Side-chain swaps in a minibinder against a CheW-like domain

A proline on a strand, with valine and leucine side chains nearby, marked the hydrophobic centre of the site on the target, a CheW-like domain-containing protein from Halieaceae. The binder was an 82-residue helical minibinder. Nothing here was measured: the structures were predicted, and each effect came from comparing how well the modelled interfaces scored.

Target sequence, possibly one domain of the protein: MNERICVLLTCASDRQWAIPQSCLGEILTLPAMEDIVPGEVNWRGVDIPVIDFGAGGSVPWRDPQSGTGLIAVILGVKGPGYDYWGVALRGRGLAMRDLQDCDCKDKPEAIQEHSLAAFELEGQTYQVPDLPALQCMAIDINTAASA

Starting binder: QDDDRDRRLAILIAIDINSDFRERSRNPDPGDLSSVLREYRERFQKRYKAYRSATGGDDDDGSRRILRLIAIFFRRLFRYRQ

Computed backbone of the complex, before any changes:
């Protein structure tokens, strides 16, 4: 029983996240006829904005074996529009870890924009994202695209 | 070994910030705001003291990072409670 159970997500080859398990709503498996991340998805009757950090990179969103792409639904703070938002997952690495039991090494020099902390675990660098700030960014990008 | 875990405190505080902000924004009336603020202040002070003890006070950059994260948490908590 540990309140520090985290989900490790790969958003792009150079952007791996550690978020609290309680902030993850669902991992959506979507049919993807083409390697195109949708700008919005319908989740349980609500359209939510999606951020794609791996656009233009070398790792496709669409898994060619399954013909599907993954989106992590993030349970957001109550705010000025969308309560939930999504992030495209690219590559591998969906895991659940208790960070109190892991040999995490603080790596403040690796902190990226919109991150609160960065660390190394088992040879990989993870960001602890600033989820409320990213929620606002997802909404802003979606609003601009719709205009 | 406990000292090594205490050096991870900035990481753990950052994780807590994400979960605590979400919880507080979704449950606006769990109790009196004064008692909520006191709980988080005591928790963060306890964590900060543990970090200082584990480092012997020798990591000023780490200490500043922890205090900055705590300040971010309280600034945002007030914004979401307005």
């Amino acid at each position: 029983m540990n309140e520090r159970i985290c989900v490790l997500l790969t958003c792009a080859s150079d952007r791996q996240w550690a978020i609290p398990q309680s902030c993850l709503g669902e991992i959506l498996t979507l049919p993807a006829m083409e390697d195109i991340v949708p700008g919005e998805v319908n989740w349980r009757g609500v359209d939510i904005p999606v951020i794609d950090f791996g656009a233009g990179g070398s790792v496709p969103w669409r898994d060619p074996q399954s013909g599907t792409g993954l989106i992590a639904v993030i349970l957001g703070v109550k705010g000025p529009g969308y309560d939930y938002w999504g992030v495209a997952l690219r590559g591998r690495g969906l895991a659940m870890r208790d960070l109190q039991d892991c040999d995490c090494k603080d790596k403040p020099e690796a902190i990226q924009e919109h991150s609160l902390a960065a660390f190394e675990l088992e040879g990989q660098t993870y960001q602890v994202p600033d989820l409320p700030a990213l929620q606002c960014m997802a909404i802003d990008i979606n609003t601009a695209a719709s205009a | 070994q406990d000292d090594d875990r205490d050096r991870r405190l900035a990481i753990l505080i950052a994780i807590d910030i994400n979960s605590d902000f979400r919880e507080r924004s979704r449950n606006p009336d769990p109790g009196d705001l004064s008692s909520v603020l006191r709980e988080y202040r005591e928790r963060f002070q306890k964590r900060y003291k543990a970090y200082r003890s584990a480092t012997g006070g020798d990591d000023d950059d780490g200490s500043r990072r922890i205090l900055r994260l705590i300040a971010i948490f309280f600034r945002r908590l007030f914004r979401y409670r307005q």

The binder's first helix lay across the target's Pro20 and Val128, while its third helix reached the target's Val77, Asp106, Leu116 and Asp130. Each step altered the parent sequence, meaning the best binder up to that point.

The first step combined Ser25Asp with Tyr80Arg, and predicted affinity fell. The binder's Ser25 and Tyr80 had both rested against the target's Val77, and the serine also hydrogen-bonded to the backbone of the target's Lys78. The variant could not be placed reliably. Two new charges beside a hydrophobic valine may have been a poor match.

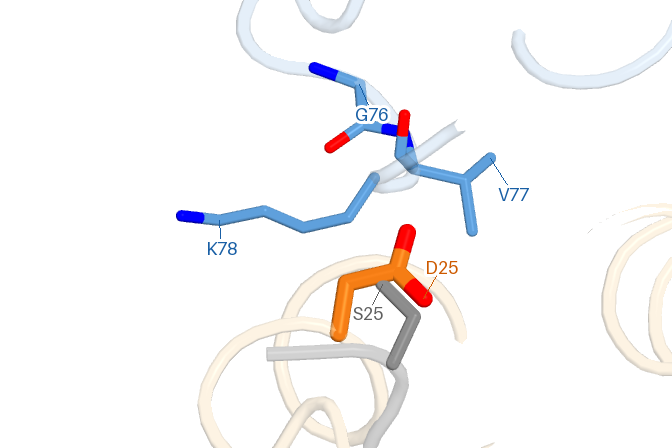
Ser25Asp near the target's Gly76, Val77 and Lys78, with the old side chain gray, the new one orange and target residues blue. Throughout, dashed lines are the polar contacts of just the one model drawn; the description keeps to bonds found in a majority of the models.

With Ala10Gly and Ser25Ala, computed binding went down and the pose became uncertain. The binder's Ala10 had only grazed the target's Asp106, but glycine tends to loosen a helix. Alanine at position 25 lacked the hydroxyl for a side-chain hydrogen bond. Either swap could have been responsible.

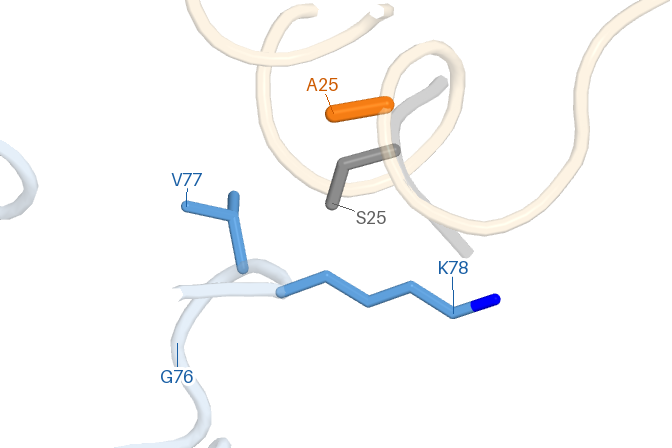
Ser25Ala beside the target's Gly76, Val77 and Lys78.

Pro28Ile, made alone, was expected to hurt. The binder's Pro28 sat in a loop with no lasting hold on the target, and the variant had no dependable pose, so contacts did not explain the result. Proline may have helped shape the turn after the first helix.

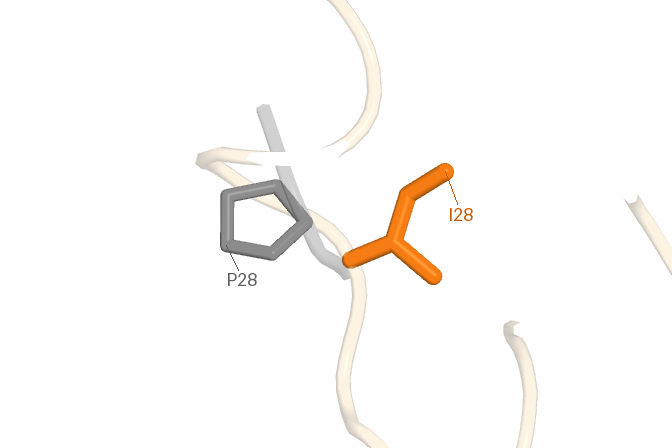
Pro28Ile laid onto the parent's pose, with no target residue close enough to draw.

Leu69Met with Tyr80Phe sent predicted affinity sharply down. On the binder's third helix, Leu69 had met the target's Leu116, and Tyr80 the target's Val77. Both swaps stayed hydrophobic, yet no convincing arrangement emerged. Leucine's branched shape or tyrosine's hydroxyl may have mattered, though the pair left open which.

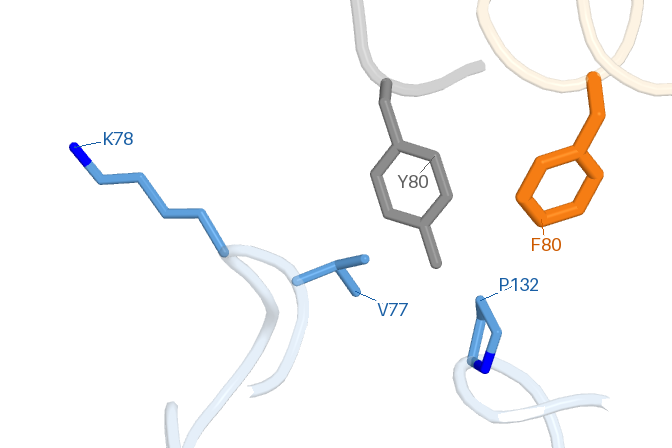
Tyr80Phe laid onto the parent's pose, near the target's Val77, Lys78 and Pro132.

Computed binding dropped with Leu12Glu and Ser25Ile. The binder's Leu12 had leaned on the target's Arg4 and Gln100. Glutamate might have paired with that arginine, but it offered less nonpolar surface, while isoleucine put bulk in place of the serine's hydroxyl. The pose was too doubtful to show new contacts.

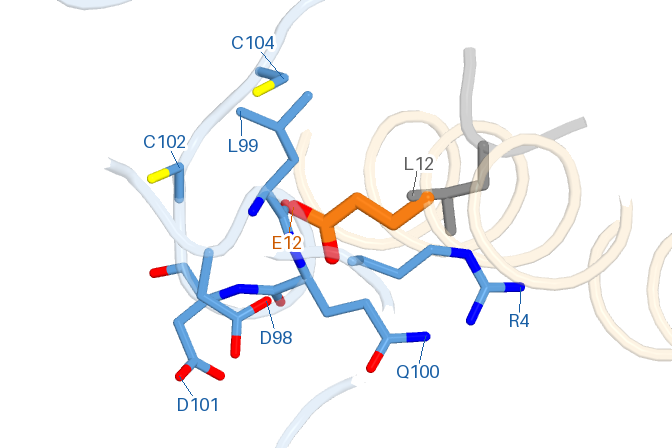
Leu12Glu laid onto the parent's pose, among target residues including Arg4, Leu99 and Gln100.

Ala10Leu and Ile11Leu together lowered predicted affinity. The binder's Ile11 had fitted against the target's Asp106 and Phe119, with Ala10 at the fringe. The variant lacked a trustworthy placement. Moving the branch point at position 11 may have spoiled the fit, or the larger residue at position 10 may have crowded it.

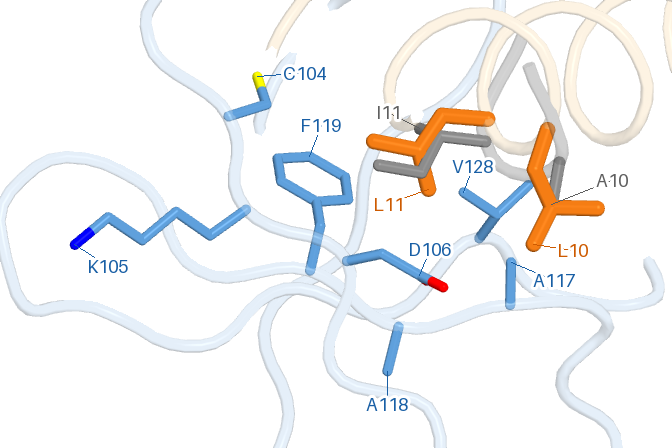
Ile11Leu and Ala10Leu near the target's Asp106, Phe119 and Val128.

The next step, Ile15Met with Arg22Val, was expected to hurt binding. The binder's Ile15 had nestled among the target's Cys6, Ala18, Pro20, Leu99 and Val128, and its Arg22 had lain against the target's Leu75. The new pose was unresolved. Methionine may have been too long for the hollow, or valine too short to reach the leucine.

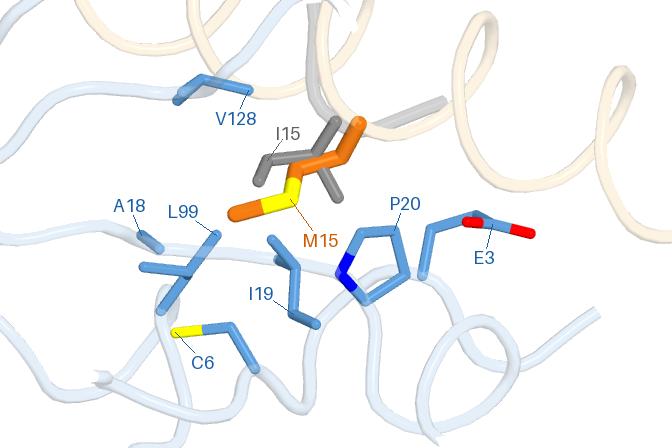
Ile15Met among the target's Cys6, Ala18, Pro20, Leu99 and Val128.

Arg5Lys with Arg8Tyr caused a large fall in computed binding. The binder's Arg5 had merely brushed the target's Gln100, whereas its Arg8 hydrogen-bonded to the backbone of the target's Cys102 and lay against Cys104 in the same loop. No reliable pose remained. Arginine's long, flexible hydrogen-bond donor at position 8 seemed the likelier loss, although neither swap was tested alone.

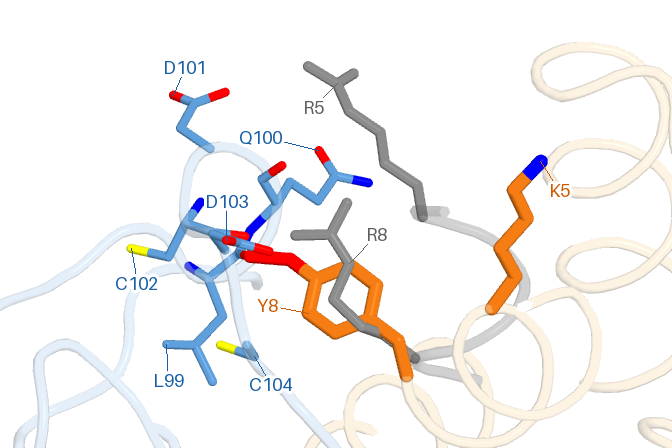
Arg8Tyr and Arg5Lys beside the target's Gln100, Cys102 and Cys104.

Ser25Ala was then made by itself, and predicted affinity fell. The variant's placement was again unsure. Since alanine differs from serine only by the hydroxyl and suits a helix well, the loss plausibly reflected the hydrogen bond to the backbone of the target's Lys78.

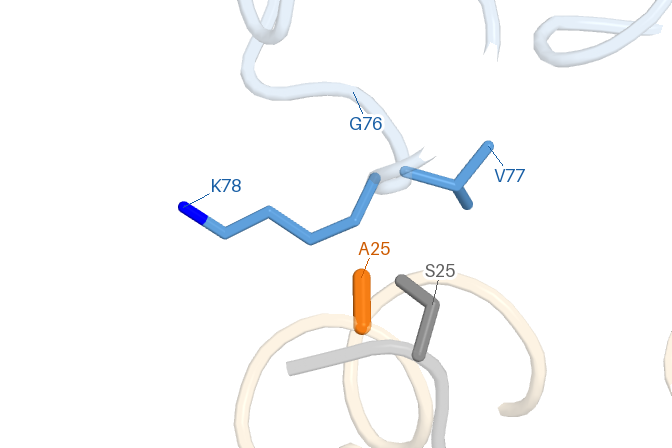
Ser25Ala next to the target's Gly76, Val77 and Lys78.

Pairing Ser25Ala with Leu69Arg also brought computed binding down, leaving the pose in doubt. Arginine put a charge where the binder's leucine had touched the target's hydrophobic Leu116. Because Ser25Ala was unfavorable alone, this step showed only that the arginine did not rescue it.

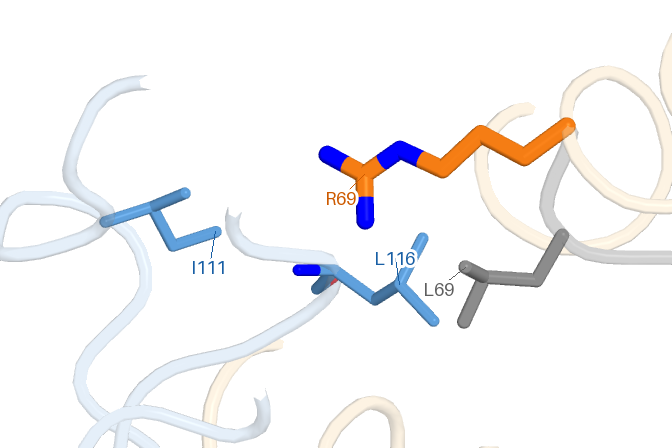
Leu69Arg laid onto the parent's pose, near the target's Ile111 and Leu116.

Ile15Val with Arg22Gln raised predicted affinity. The binder's smaller Val15 kept the target's Cys6, Pro20 and Val128 while letting go of Ala18 and Leu99. Its Gln22 stayed against the target's Leu75, gained a hydrogen bond to that residue's backbone and reached the target's Cys23. The amide's new bond may have helped, as may the more compact valine. Both swaps entered the parent sequence.

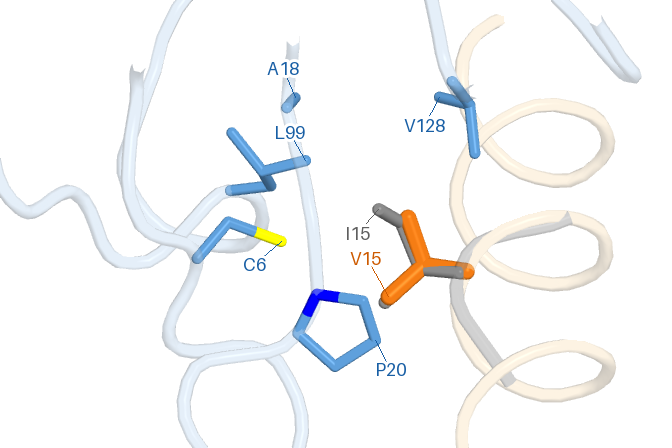
Ile15Val among the target's Cys6, Ala18, Pro20, Leu99 and Val128.

Computed binding went up with Ser19Glu and Arg24Met. Like the serine before it, the binder's Glu19 touched the target's Pro20, but it also extended to the target's Ser22 and hydrogen-bonded to it. A carboxylate is a good acceptor for a serine hydroxyl. Binder position 24 had no persistent target contact before or after, so glutamate was the likelier, though unproven, contributor. Both were carried forward.

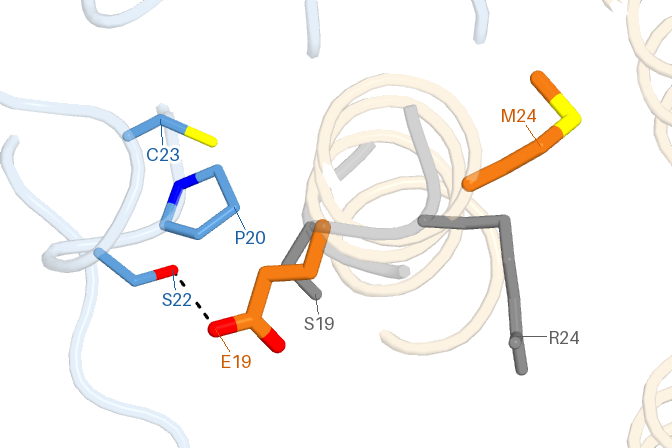
Ser19Glu and Arg24Met, with the target's Pro20, Ser22 and Cys23.

Asn18Ile with Ser25Trp was expected to hurt greatly. The binder's Asn18 had hydrogen-bonded to the backbone of the target's Pro129 and Leu131. Isoleucine added contact with the target's Leu116 and Asp130 but could make neither bond, and tryptophan kept the target's Val77 without the bond to Lys78.

Elsewhere, the binder's Glu19 gained a salt bridge to the target's Arg4, while its Asp16 stopped packing against that arginine and its Arg26 lost a bond to the backbone of the target's Asp83. Extra hydrophobic contact apparently could not replace backbone hydrogen bonds.

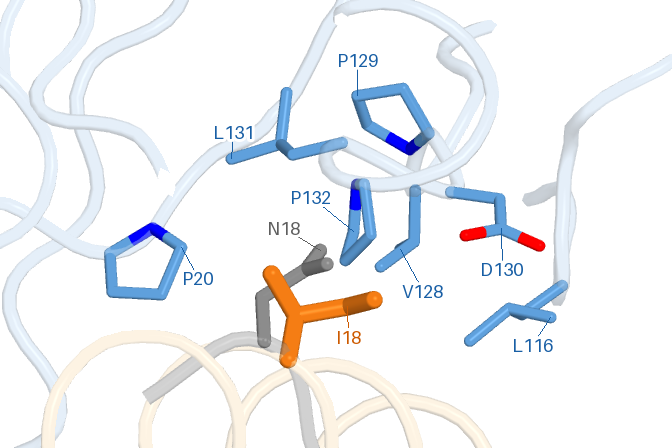
Asn18Ile near the target's Pro20, Leu116, Pro129, Asp130 and Leu131.

Predicted affinity fell steeply with two charge reversals, Glu19Lys and Arg65Glu. The binder's Glu19 had bonded to the target's Ser22, and its Arg65 had formed a salt bridge with the target's Asp106 beside Pro108. No credible pose was found. Glutamate would probably repel that aspartate, and lysine would bring positive charge near the target's Arg4.

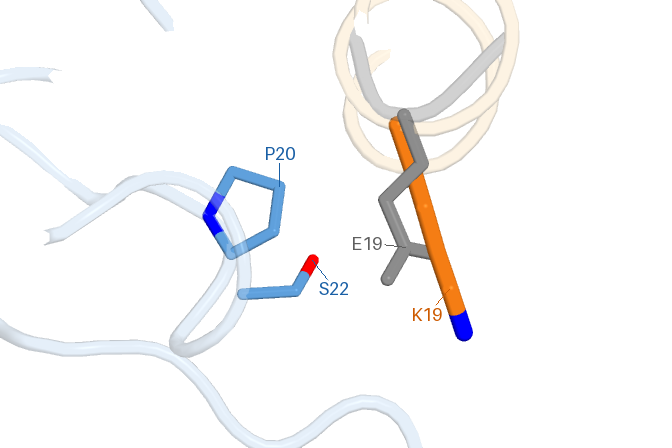
Glu19Lys beside the target's Pro20 and Ser22.

Asp16Ala with Arg76Phe cut computed binding heavily. The swaps removed the binder's salt bridges to the target's Arg4 and Asp130, respectively. Alanine hardly reached the arginine, and phenylalanine settled against the target's Val77 and Pro132. The binder's Leu12 also left the target's Leu99, and its Arg26 lost bonds to the backbone of the target's Gly76 and Asp83. The aromatic contacts seemingly did not make up for these losses.

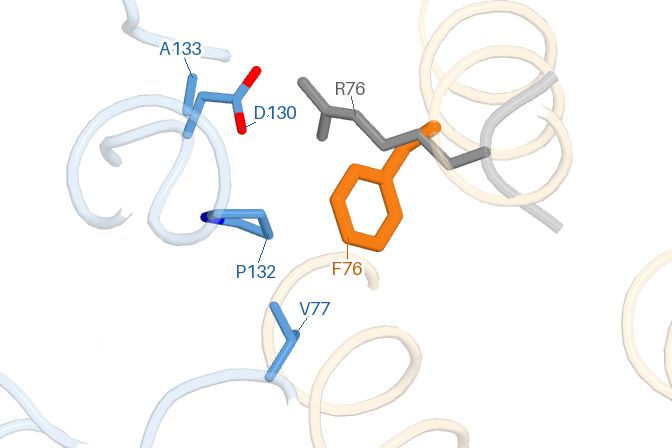
Arg76Phe near the target's Val77, Asp130, Pro132 and Ala133.

Arg5Glu and Val15Phe were expected to hurt. Binder position 5 lost its faint touch on the target's Gln100. The binder's Phe15 kept the target's Cys6 and Pro20 and reached Arg4, Ile19 and Leu99, but gave up Val128. The binder's Leu12 and Asp16 lost packing against the target's Leu99 and Arg4, respectively. The ring may have displaced its neighbours, though the charge reversal could also have contributed.

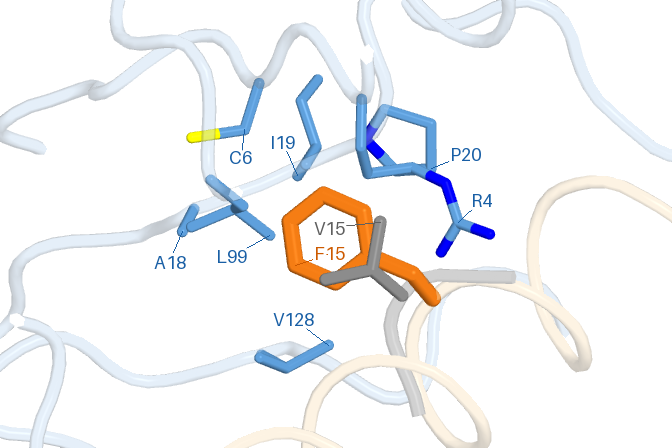
Val15Phe among the target's Arg4, Cys6, Ile19, Pro20, Leu99 and Val128.

With Gln1Met alone, predicted affinity rose, and the swap was kept. Neither residue at the binder's N-terminus stayed in touch with the target. The binder's Arg8 gained contact with the target's Gln100, but the contacts offered no direct explanation for the methionine's effect.

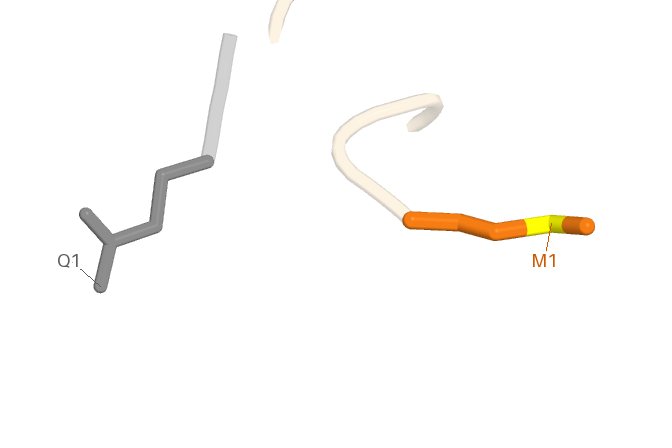
Gln1Met, with the old binder laid onto the new pose and no target residue close enough to draw.

The best design carried Gln1Met, Ile15Val, Ser19Glu, Arg22Gln and Arg24Met. Its interface was modelled with confidence, and its predicted affinity was far above that of the start.

Final binder: MDDDRDRRLAILIAVDINEDFQEMSRNPDPGDLSSVLREYRERFQKRYKAYRSATGGDDDDGSRRILRLIAIFFRRLFRYRQ

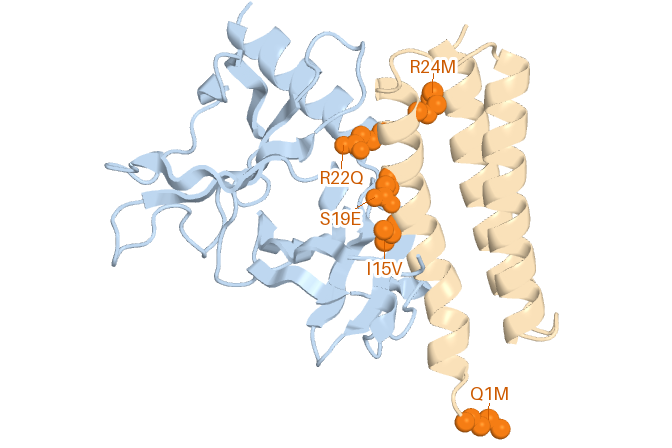
The final complex, with the target pale blue, the binder pale orange and side chains that differ from the start as orange spheres.

For this target, the predictions favored a helix with compact hydrophobic residues at the centre and well-placed polar groups around them. That meant valine at binder position 15 against the target's Pro20 and Val128, flanked by the binder's Ile11 and Leu12, with its Leu69 and Tyr80 covering the target's Leu116 and Val77. The binder's Arg8, Asn18, Gln22 and Arg26 supplied hydrogen bonds to the target's backbone, and its Glu19 bonded to the target's Ser22. Serine was preferred at binder position 25, although its bond to the target's Lys78 was absent from the final model, where the binder's Tyr80 bonded there.

The predictions also favored an acid at binder position 16 facing the target's Arg4, and arginines at binder positions 65 and 76 facing the target's Asp106 and Asp130. They argued against long or bulky side chains at binder position 15, replacing the binder's Pro28, reversing paired charges, and trading backbone hydrogen bonds or salt bridges for hydrophobic contact. Most of these preferences rested on paired swaps, with only the binder's positions 1, 25 and 28 tested alone.